# Side-chain requirements for a minibinder against a DUF6129 protein

The site on this DUF6129 domain-containing protein from Gammaproteobacteria poses a mixed chemical problem: acidic side chains, nonpolar surfaces and exposed backbone lie close together, and a partner must compensate for the water it displaces from polar groups. All structures and effects on binding described here were computed, and are plausible estimates rather than measurements.

Target sequence: MIAQEELEQVASHVTTHGLSEQVITELKSKFPGKHFTWCMEDDIHTGKPVYQAEAFSIYVVNSKEHCSVLTNDLDSASGYVLAETVVD

Starting binder, 92 residues: PNTAVLWREDDRVRLRVRRDGRVVEVEARSFDELVARLRERGLAVDEELRRHVEAAFQVIDDLSGAPPANRAIDGNIIFNPEAGSLLFNLNQ

This is the structural model for those sequences.
Amino acid sequence: MIAQEELEQVASHVTTHGLSEQVITELKSKFPGKHFTWCMEDDIHTGKPVYQAEAFSIYVVNSKEHCSVLTNDLDSASGYVLAETVVD
Amino acid sequence: PNTAVLWREDDRVRLRVRRDGRVVEVEARSFDELVARLRERGLAVDEELRRHVEAAFQVIDDLSGAPPANRAIDGNIIFNPEAGSLLFNLNQ
């Protein structure tokens, strides 16, 4: 379960500090028990983020089974995918 | 980030690897061929990449909810049901 307030805190942190290995480590420390994955937007191919900003998007996953599955349902979500916008 | 994405197209599996700022995309009909194609592109196929690709290859055709092989469960595999793809984060 991901509360809307937690999602907003994660989004605010990434907006302020960007995406990096350090930021992923900080998020894991701030929200223990949640999974965090850093990728590029074009790694997703298709899907609907739960939060969209200019520099990044946030997707959520449900990890109750043996692997993580992208979902739009915050009530069943247990982790985040932080997708960095591709800049050329 | 270091990532890989694997999906099926027709009778072939496609794999895109993003590592150290380089993107390499290959396709093959078998796991051994995929590994060979990666090596032809100059990518080192370390144990972590090999393990994830092998696990994804075993489950990509059985996307009706079947889990990855037990050996592949290091927690970095993300299934995107809309794209029919498996995403691996290679930054442990």

Each variant was made from, and compared with, the incumbent, the best design at that point. Residues belong to the binder unless marked as the target's.

## 1. Positions 18, 67, 77 and 89

The mutations were Arg18 to Tyr, Pro67 to Ala, Ile77 to Asn and Asn89 to Trp. Arg18 had rested on target Met40 and formed salt bridges with target Asp42 and Asp43. Judged against the incumbent, the variant's predicted hold was looser. Tyr18 kept the methionine contact, but the lost charge pairing probably outweighed Trp89's new packing on target Thr37 and Trp38.

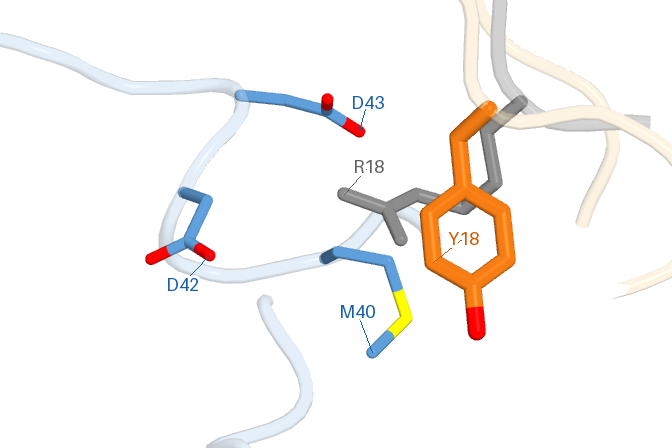
Arg18 (gray) to Tyr (orange), beside target Met40, Asp42 and Asp43 (blue). Throughout, dashed lines are the polar contacts of just the one model drawn; only those that persist from model to model count as bonds in the text.

## 2. Positions 18, 78, 83 and 89

Arg18 to Tyr recurred with Ile78 to Gln, Ala83 to Leu and Asn89 to Arg. Ile78 had lain against target Thr37, Val61 and Leu70. With these in place, the binder was predicted to underperform the incumbent badly. No reliable pose emerged, perhaps partly because an amide suited that largely nonpolar patch poorly.

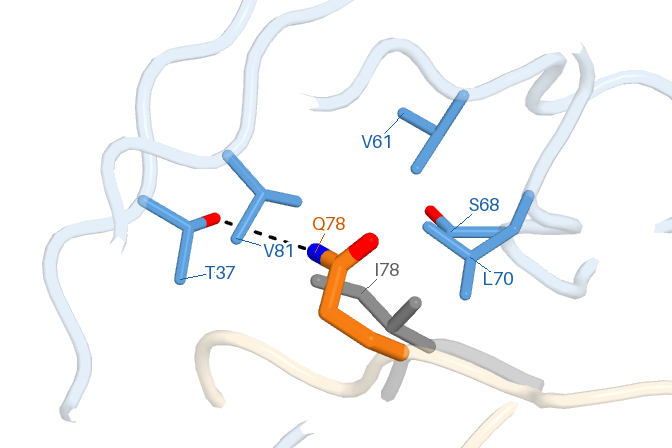
Ile78 to Gln, beside target Val61, Leu70 and Val81.

## 3. Positions 16, 18, 78 and 83

This variant combined Arg16 to Ile, Arg18 to Ile, Ile78 to Lys and Ala83 to Pro. Both arginines, on the second strand, had paired with target Asp42 and Asp43. Predicted binding was severely impaired. The binder could not be placed confidently; removing both cations and bringing a charge to the nonpolar patch were plausible causes.

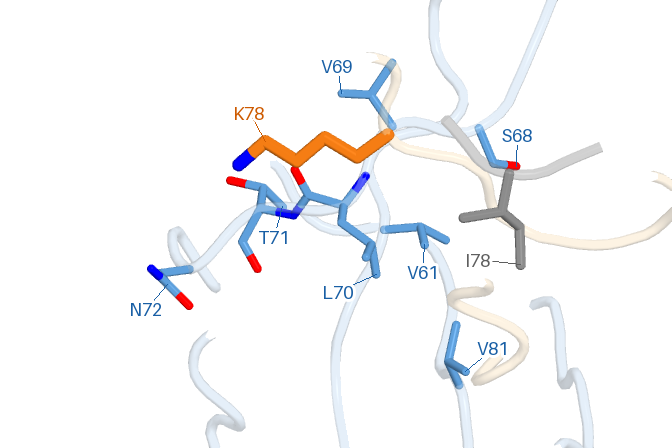
Ile78 to Lys, overlaid on the incumbent's pose near target Val61, Leu70 and Val81.

## 4. Positions 16, 18, 67 and 78

Arg16 to Lys, Arg18 to Lys, Pro67 to Lys and Ile78 to Leu altered the same salt-bridging and nonpolar sites. According to the prediction, the binder became worse at holding the target. Lys16 retained only the bridge to target Asp42, Lys18 left target Met40, and Leu78 exchanged target Thr37 for Val81. Shape apparently mattered alongside charge and hydrophobicity.

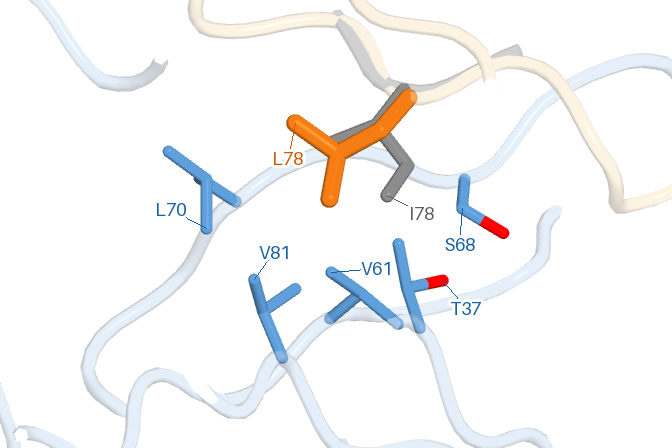
Ile78 to Leu, beside target Thr37, Val61, Leu70 and Val81.

## 5. Positions 5, 73, 77 and 83

Val5 to Thr accompanied Ile73 to Lys, Ile77 to Val and Ala83 to Gly. Val5, on the first strand, had touched target Asp43. The mutations compromised predicted affinity. Thr5 hydrogen-bonded to that aspartate's backbone and Val77 reached target Cys67, while Asn89 lost its bond to target Trp38. These mixed changes offered no clear explanation.

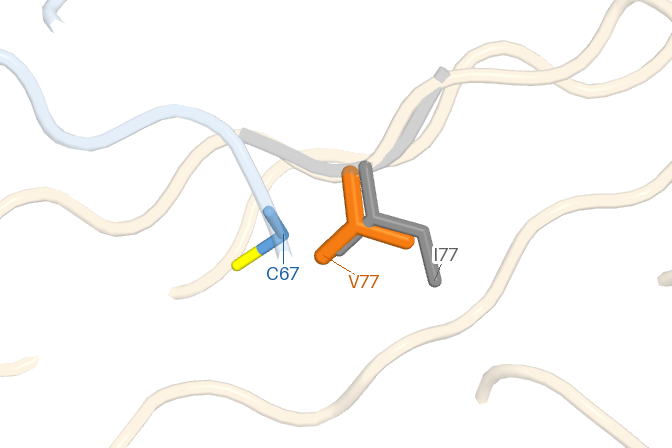
Ile77 to Val, beside target Cys67.

## 6. Positions 3, 7, 78 and 80

The mutations were Thr3 to His, Trp7 to Leu, Ile78 to Ser and Asn80 to His. Thr3 had hydrogen-bonded to target Asp43, and Asn80 to the backbone of target Ile44 and Thr46; Trp7 had touched target His45. The model suggested affinity far lower than before. The pose was uncertain, but serine probably could not replace isoleucine's nonpolar bulk.

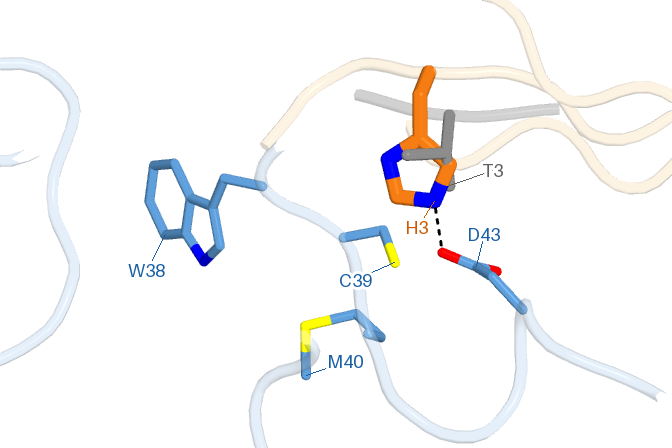
Thr3 to His, beside target Cys39 and Asp43.

## 7. Positions 1, 67, 77 and 91

Pro1 to Tyr, Pro67 to Ser, Ile77 to Tyr and Asn91 to Tyr all fell in loops. Pro1 had nestled against target Trp38, Cys39 and Met40. Against the incumbent, the modelled hold was much looser. No dependable pose remained, conceivably because the added rings were hard to accommodate.

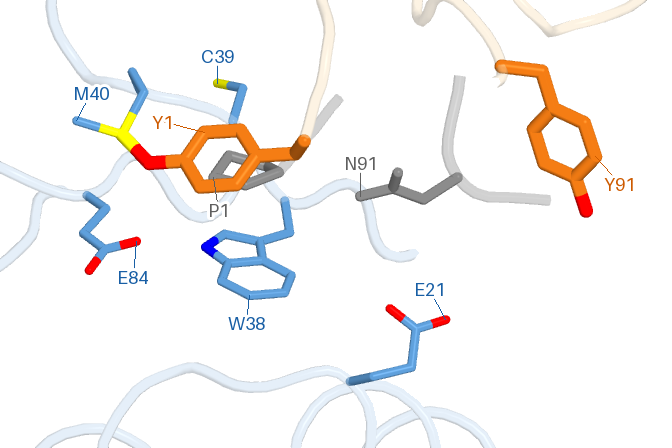
Pro1 to Tyr and Asn91 to Tyr, with target Glu21, Trp38, Met40 and Glu84.

## 8. Positions 3, 65, 77 and 79

This variant carried Thr3 to Ser, Gly65 to Asp, Ile77 to Val and Phe79 to Tyr. Ile77 and Phe79 had paired backbone to backbone with target Ser68, and Phe79 also with target Leu70. So mutated, the binder roughly matched the incumbent in prediction. Those bonds survived, presumably because they required no particular side chain, and Ser3 still bonded to target Asp43.

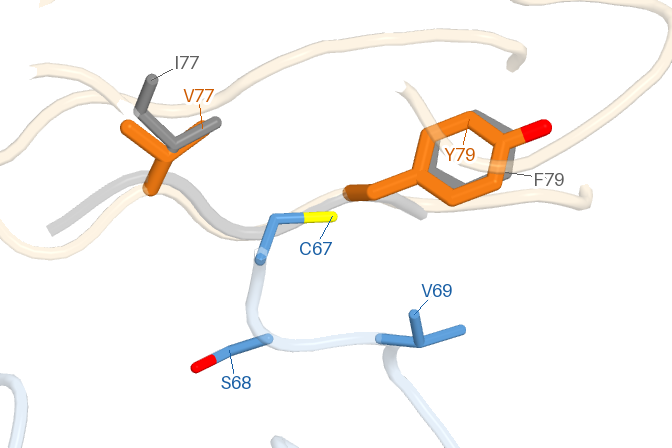
Phe79 to Tyr and Ile77 to Val, beside target Cys67, Ser68 and Val69.

## 9. Positions 1, 7, 18 and 73

Pro1 to Trp came with Trp7 to Tyr, Arg18 to Leu and Ile73 to Ser. Pro1 and Arg18 had both contacted target Met40. Computed binding was greatly impaired. No trustworthy complex resulted; terminal bulk and leucine's inability to form salt bridges may both have contributed.

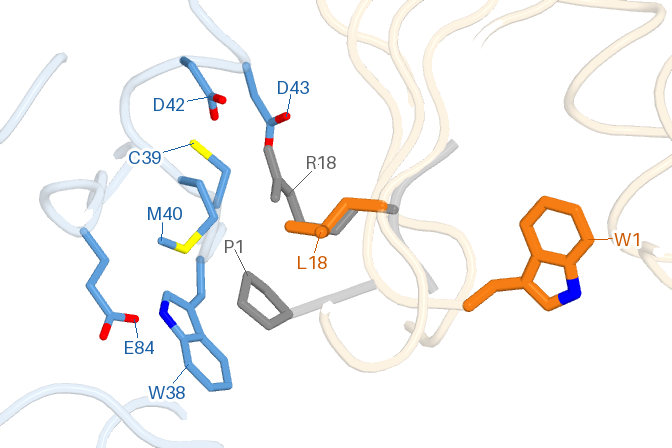
Pro1 to Trp and Arg18 to Leu, overlaid on the incumbent's pose near target Trp38, Met40, Asp42 and Asp43.

## 10. Positions 65, 78, 82 and 83

Gly65 to Ser, Ile78 to Leu, Glu82 to Asp and Ala83 to Pro were combined. Only Ile78 had made substantial contact, at the nonpolar patch. According to the prediction, the binder held the target less well. Pro83 met target His45, but Leu78 traded target Thr37 and Val61 for Ser68 and Val81, suggesting that side-chain branching mattered.

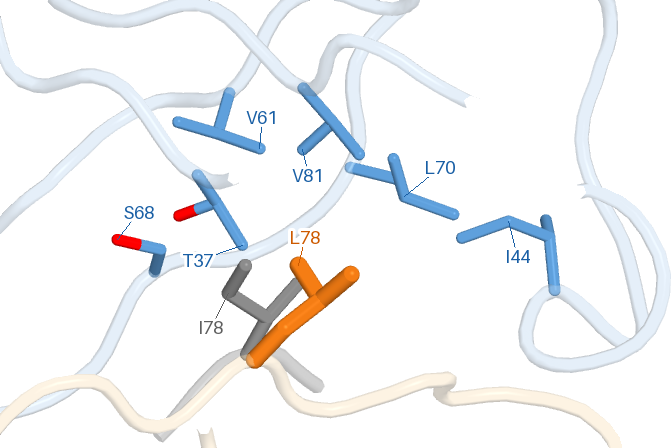
Ile78 to Leu, beside target Val61, Ser68, Leu70 and Val81.

## 11. Positions 68, 73, 76 and 89

The mutations were Pro68 to Lys, Ile73 to Thr, Asn76 to Ser and Asn89 to Ile. Asn89, on the fifth strand, had bonded to the backbone of target Trp38. Together they spared predicted affinity. That bond disappeared, perhaps offset by Ile89 packing against target Thr37 and new backbone bonds from Thr73 and Gly75 to target His35 and Thr37, respectively.

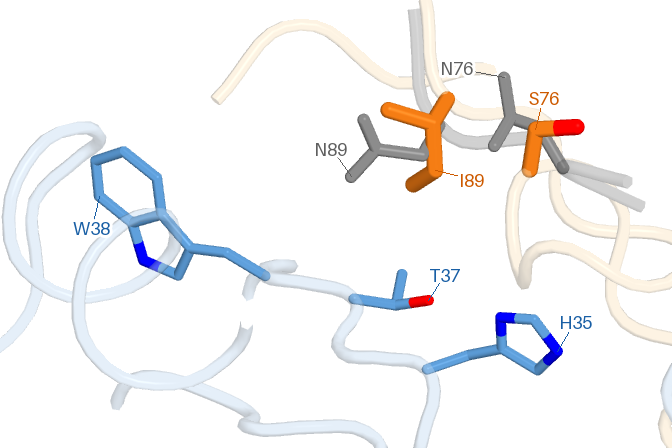
Asn89 to Ile and Asn76 to Ser, beside target His35, Thr37 and Trp38.

## 12. Positions 48, 59, 77 and 79

Glu48 to Ser and Val59 to Ile changed helical residues lacking steady target contact, while Ile77 to Leu and Phe79 to Tyr changed the backbone-paired segment. The model suggested affinity higher than before, and all four were carried forward, displacing the starting design. The pairing persisted, and Gln92 gained bonds to the backbone of target Phe36 and Trp38. The benefit may have been indirect, since the mutated residues gained no contacts.

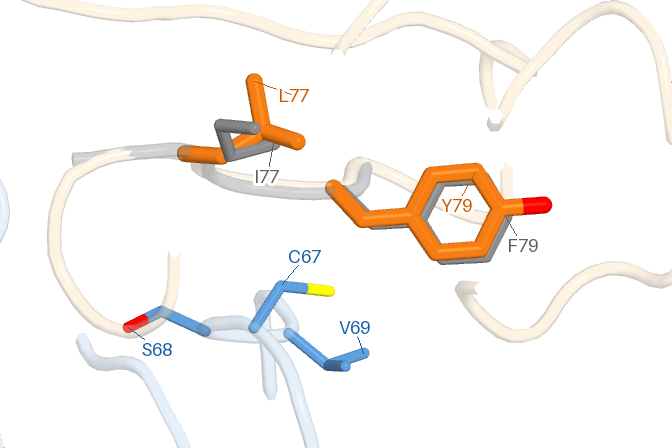
Phe79 to Tyr and Ile77 to Leu, beside target Cys67, Ser68 and Val69.

## 13. Positions 16, 67, 87 and 89

Arg16 to Thr joined Pro67 to Ala, Leu87 to Lys and Asn89 to Gln. Arg16 had bridged to target Asp42, and Leu87 had covered target Cys39 and Asp43. Judged against the new incumbent, the predicted hold was far looser. The pose was unresolved, though losing a salt bridge while burying a lysine would plausibly be costly.

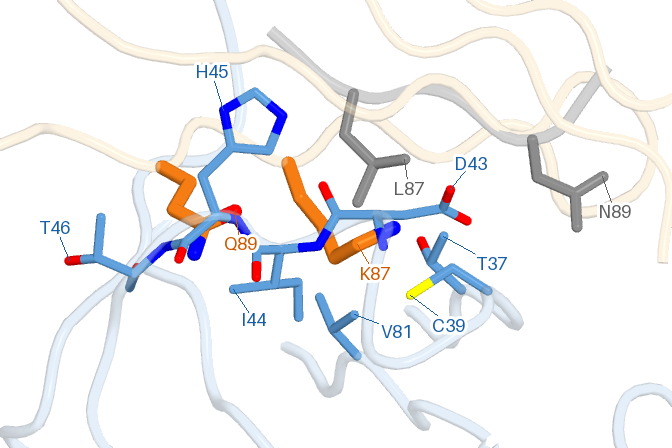
Leu87 to Lys and Asn89 to Gln, overlaid on the incumbent's pose near target Thr37, Cys39 and Asp43.

## 14. Positions 74, 79, 82 and 89

This variant carried Asp74 to Asn, Tyr79 to Leu, Glu82 to Gln and Asn89 to Ile. Tyr79 had rested on target Val69, and Glu82 had hydrogen-bonded to target Thr46. With these in place, the modelled binder underperformed the incumbent. Leu79 preserved the backbone pairing, but positions 82 and 89 lost their hydrogen bonds and Ile78 left target Val61 and Val81, suggesting poorer seating.

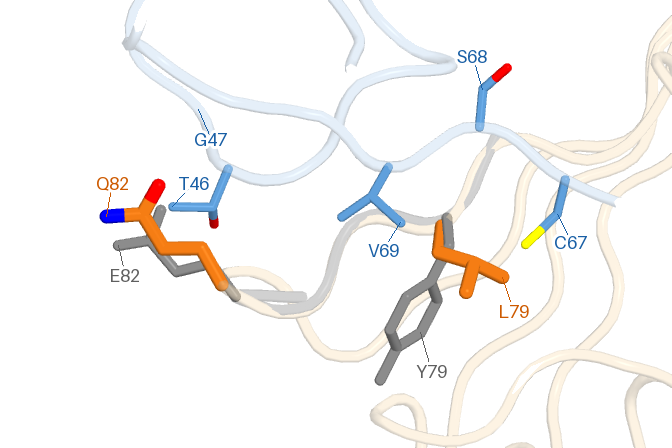
Tyr79 to Leu and Glu82 to Gln, beside target Thr46, Cys67 and Val69.

## 15. Positions 5, 16, 69 and 89

Val5 to Ala, Arg16 to Pro, Ala69 to Ile and Asn89 to Asp came together. Val5 and Arg16 had engaged the target's aspartate pair. Predicted binding was sharply impaired. Both positions lost contact and Gln92 lost its bonds, although Ile69 reached target His66 and Asp89 met target Thr37. Proline may also have distorted the second strand.

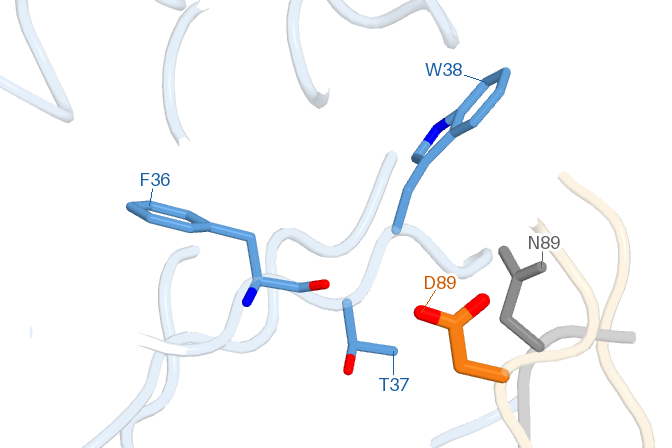
Asn89 to Asp, beside target Phe36, Thr37 and Trp38.

## 16. Positions 65, 69, 72 and 80

The mutations were Gly65 to Asn, Ala69 to Gly, Ala72 to Gln and Asn80 to Asp. Asn80 had touched target Leu70 and bonded to the backbone of target Thr46. According to the prediction, the binder became better at holding the target, and all four were retained. Asp80 added a bond to that threonine's side chain, while the backbones of Ala83 and Asn65 bonded to target Thr46 and His66, respectively. Carboxylates accept hydroxyl hydrogen bonds well, which may explain part of the gain.

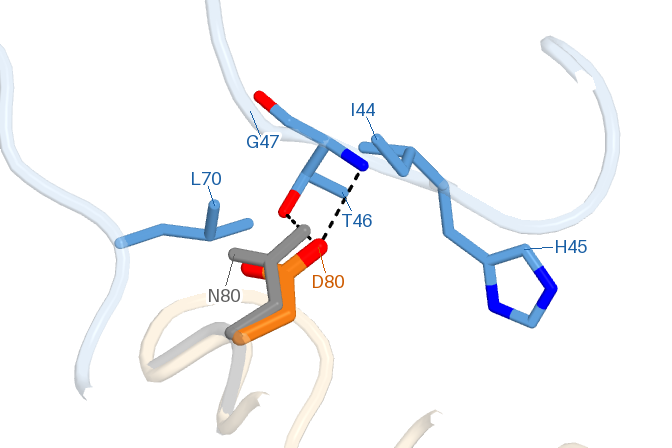
Asn80 to Asp, beside target Thr46 and Leu70.

## 17. Positions 1, 67, 78 and 80

Pro1 to Ser, Pro67 to Gln and Ile78 to Met accompanied the reversion Asp80 to Asn. In this incumbent, Pro67 had touched target His66, and Ile78 target Val61, Leu70 and Val81. The mutations heavily compromised expected affinity. Met78 kept those partners, but Gln67 disengaged, Ser1 left target Cys39 and Met40, and Asn80 lost the threonine side-chain bond. The losses probably accumulated.

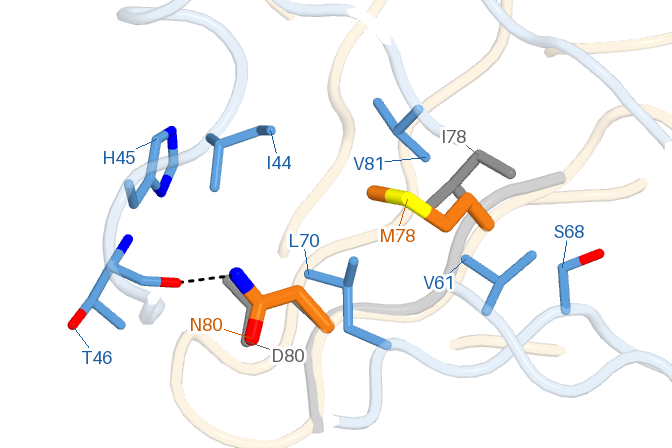
Ile78 to Met and Asp80 to Asn, beside target Thr46, Val61, Leu70 and Val81.

## 18. Positions 65, 74, 78 and 92

Asn65 to Lys came with Asp74 to Ser, Ile78 to Met and Gln92 to Glu. Asn65 had bonded to target His66, and Gln92 to target Phe36 and Trp38. The model put affinity much lower than before. Those bonds vanished and Met78 missed target Val61. Glutamate lacks glutamine's hydrogen-bond donor, which possibly released the terminus.

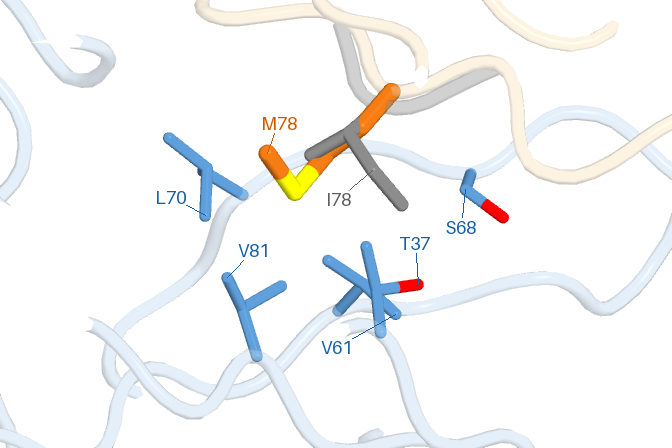
Ile78 to Met, beside target Val61, Leu70 and Val81.

## 19. Positions 36, 59, 80 and 81

This variant combined Ala36 to Glu, Ile59 to Val, Asp80 to Val and Pro81 to Gln. Ile59, Asp80 and Pro81 had contacted target His66, Thr46 and Val69, respectively. Against the incumbent, the computed hold was looser. Val59 lost contact, Gln81 only grazed its partner, and Val80 retained just target Leu70. Losing the hydrogen bonds around target Thr46 likely contributed.

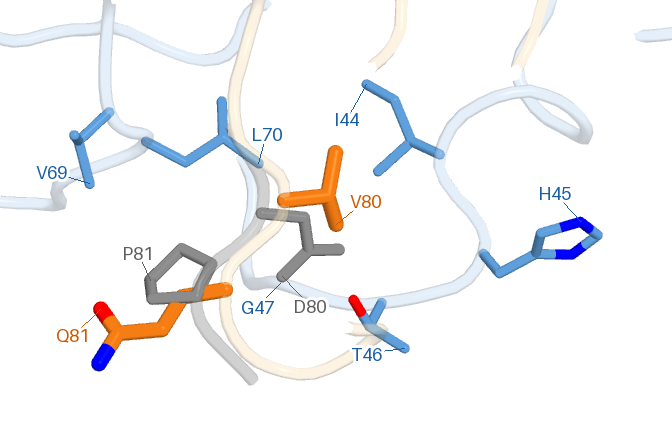
Asp80 to Val and Pro81 to Gln, beside target Thr46, Val69 and Leu70.

## The resulting design and the target's preferences

Variant 16 was the overall best, with a confidently modelled interface and predicted binding far better than at the start. It carried Glu48 to Ser, Val59 to Ile, Gly65 to Asn, Ala69 to Gly, Ala72 to Gln, Ile77 to Leu, Phe79 to Tyr and Asn80 to Asp.

Final sequence: PNTAVLWREDDRVRLRVRRDGRVVEVEARSFDELVARLRERGLAVDESLRRHVEAAFQIIDDLSNAPPGNRQIDGNLIYDPEAGSLLFNLNQ

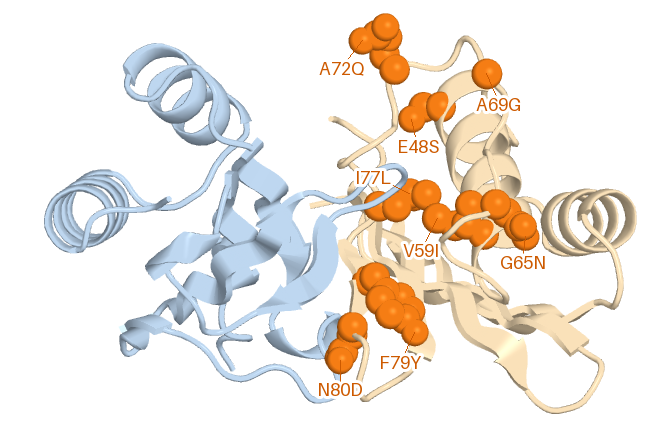
The final complex, with the target pale blue, the binder pale orange and side chains differing from the start as orange spheres.

Because no mutation was tested alone, individual preferences remained inferences. The predictions favored backbone pairing from positions 77 and 79 to target Ser68 and Leu70, with an aromatic residue at 79 and isoleucine at 78 facing target Val61, Leu70 and Val81. Around this core they favored arginines at 16 and 18 for target Asp42 and Asp43, aspartate at 80 for target Thr46, nonpolar Pro1 and Leu87 near target Cys39, and a neutral amide at 92 for the target's backbone.

The predictions disfavored every variant that replaced Pro1, either arginine or Ile78, even with lysine for arginine or leucine for isoleucine. Polar residues at 78, large rings at 1 and a charge at 87 appeared particularly worth avoiding.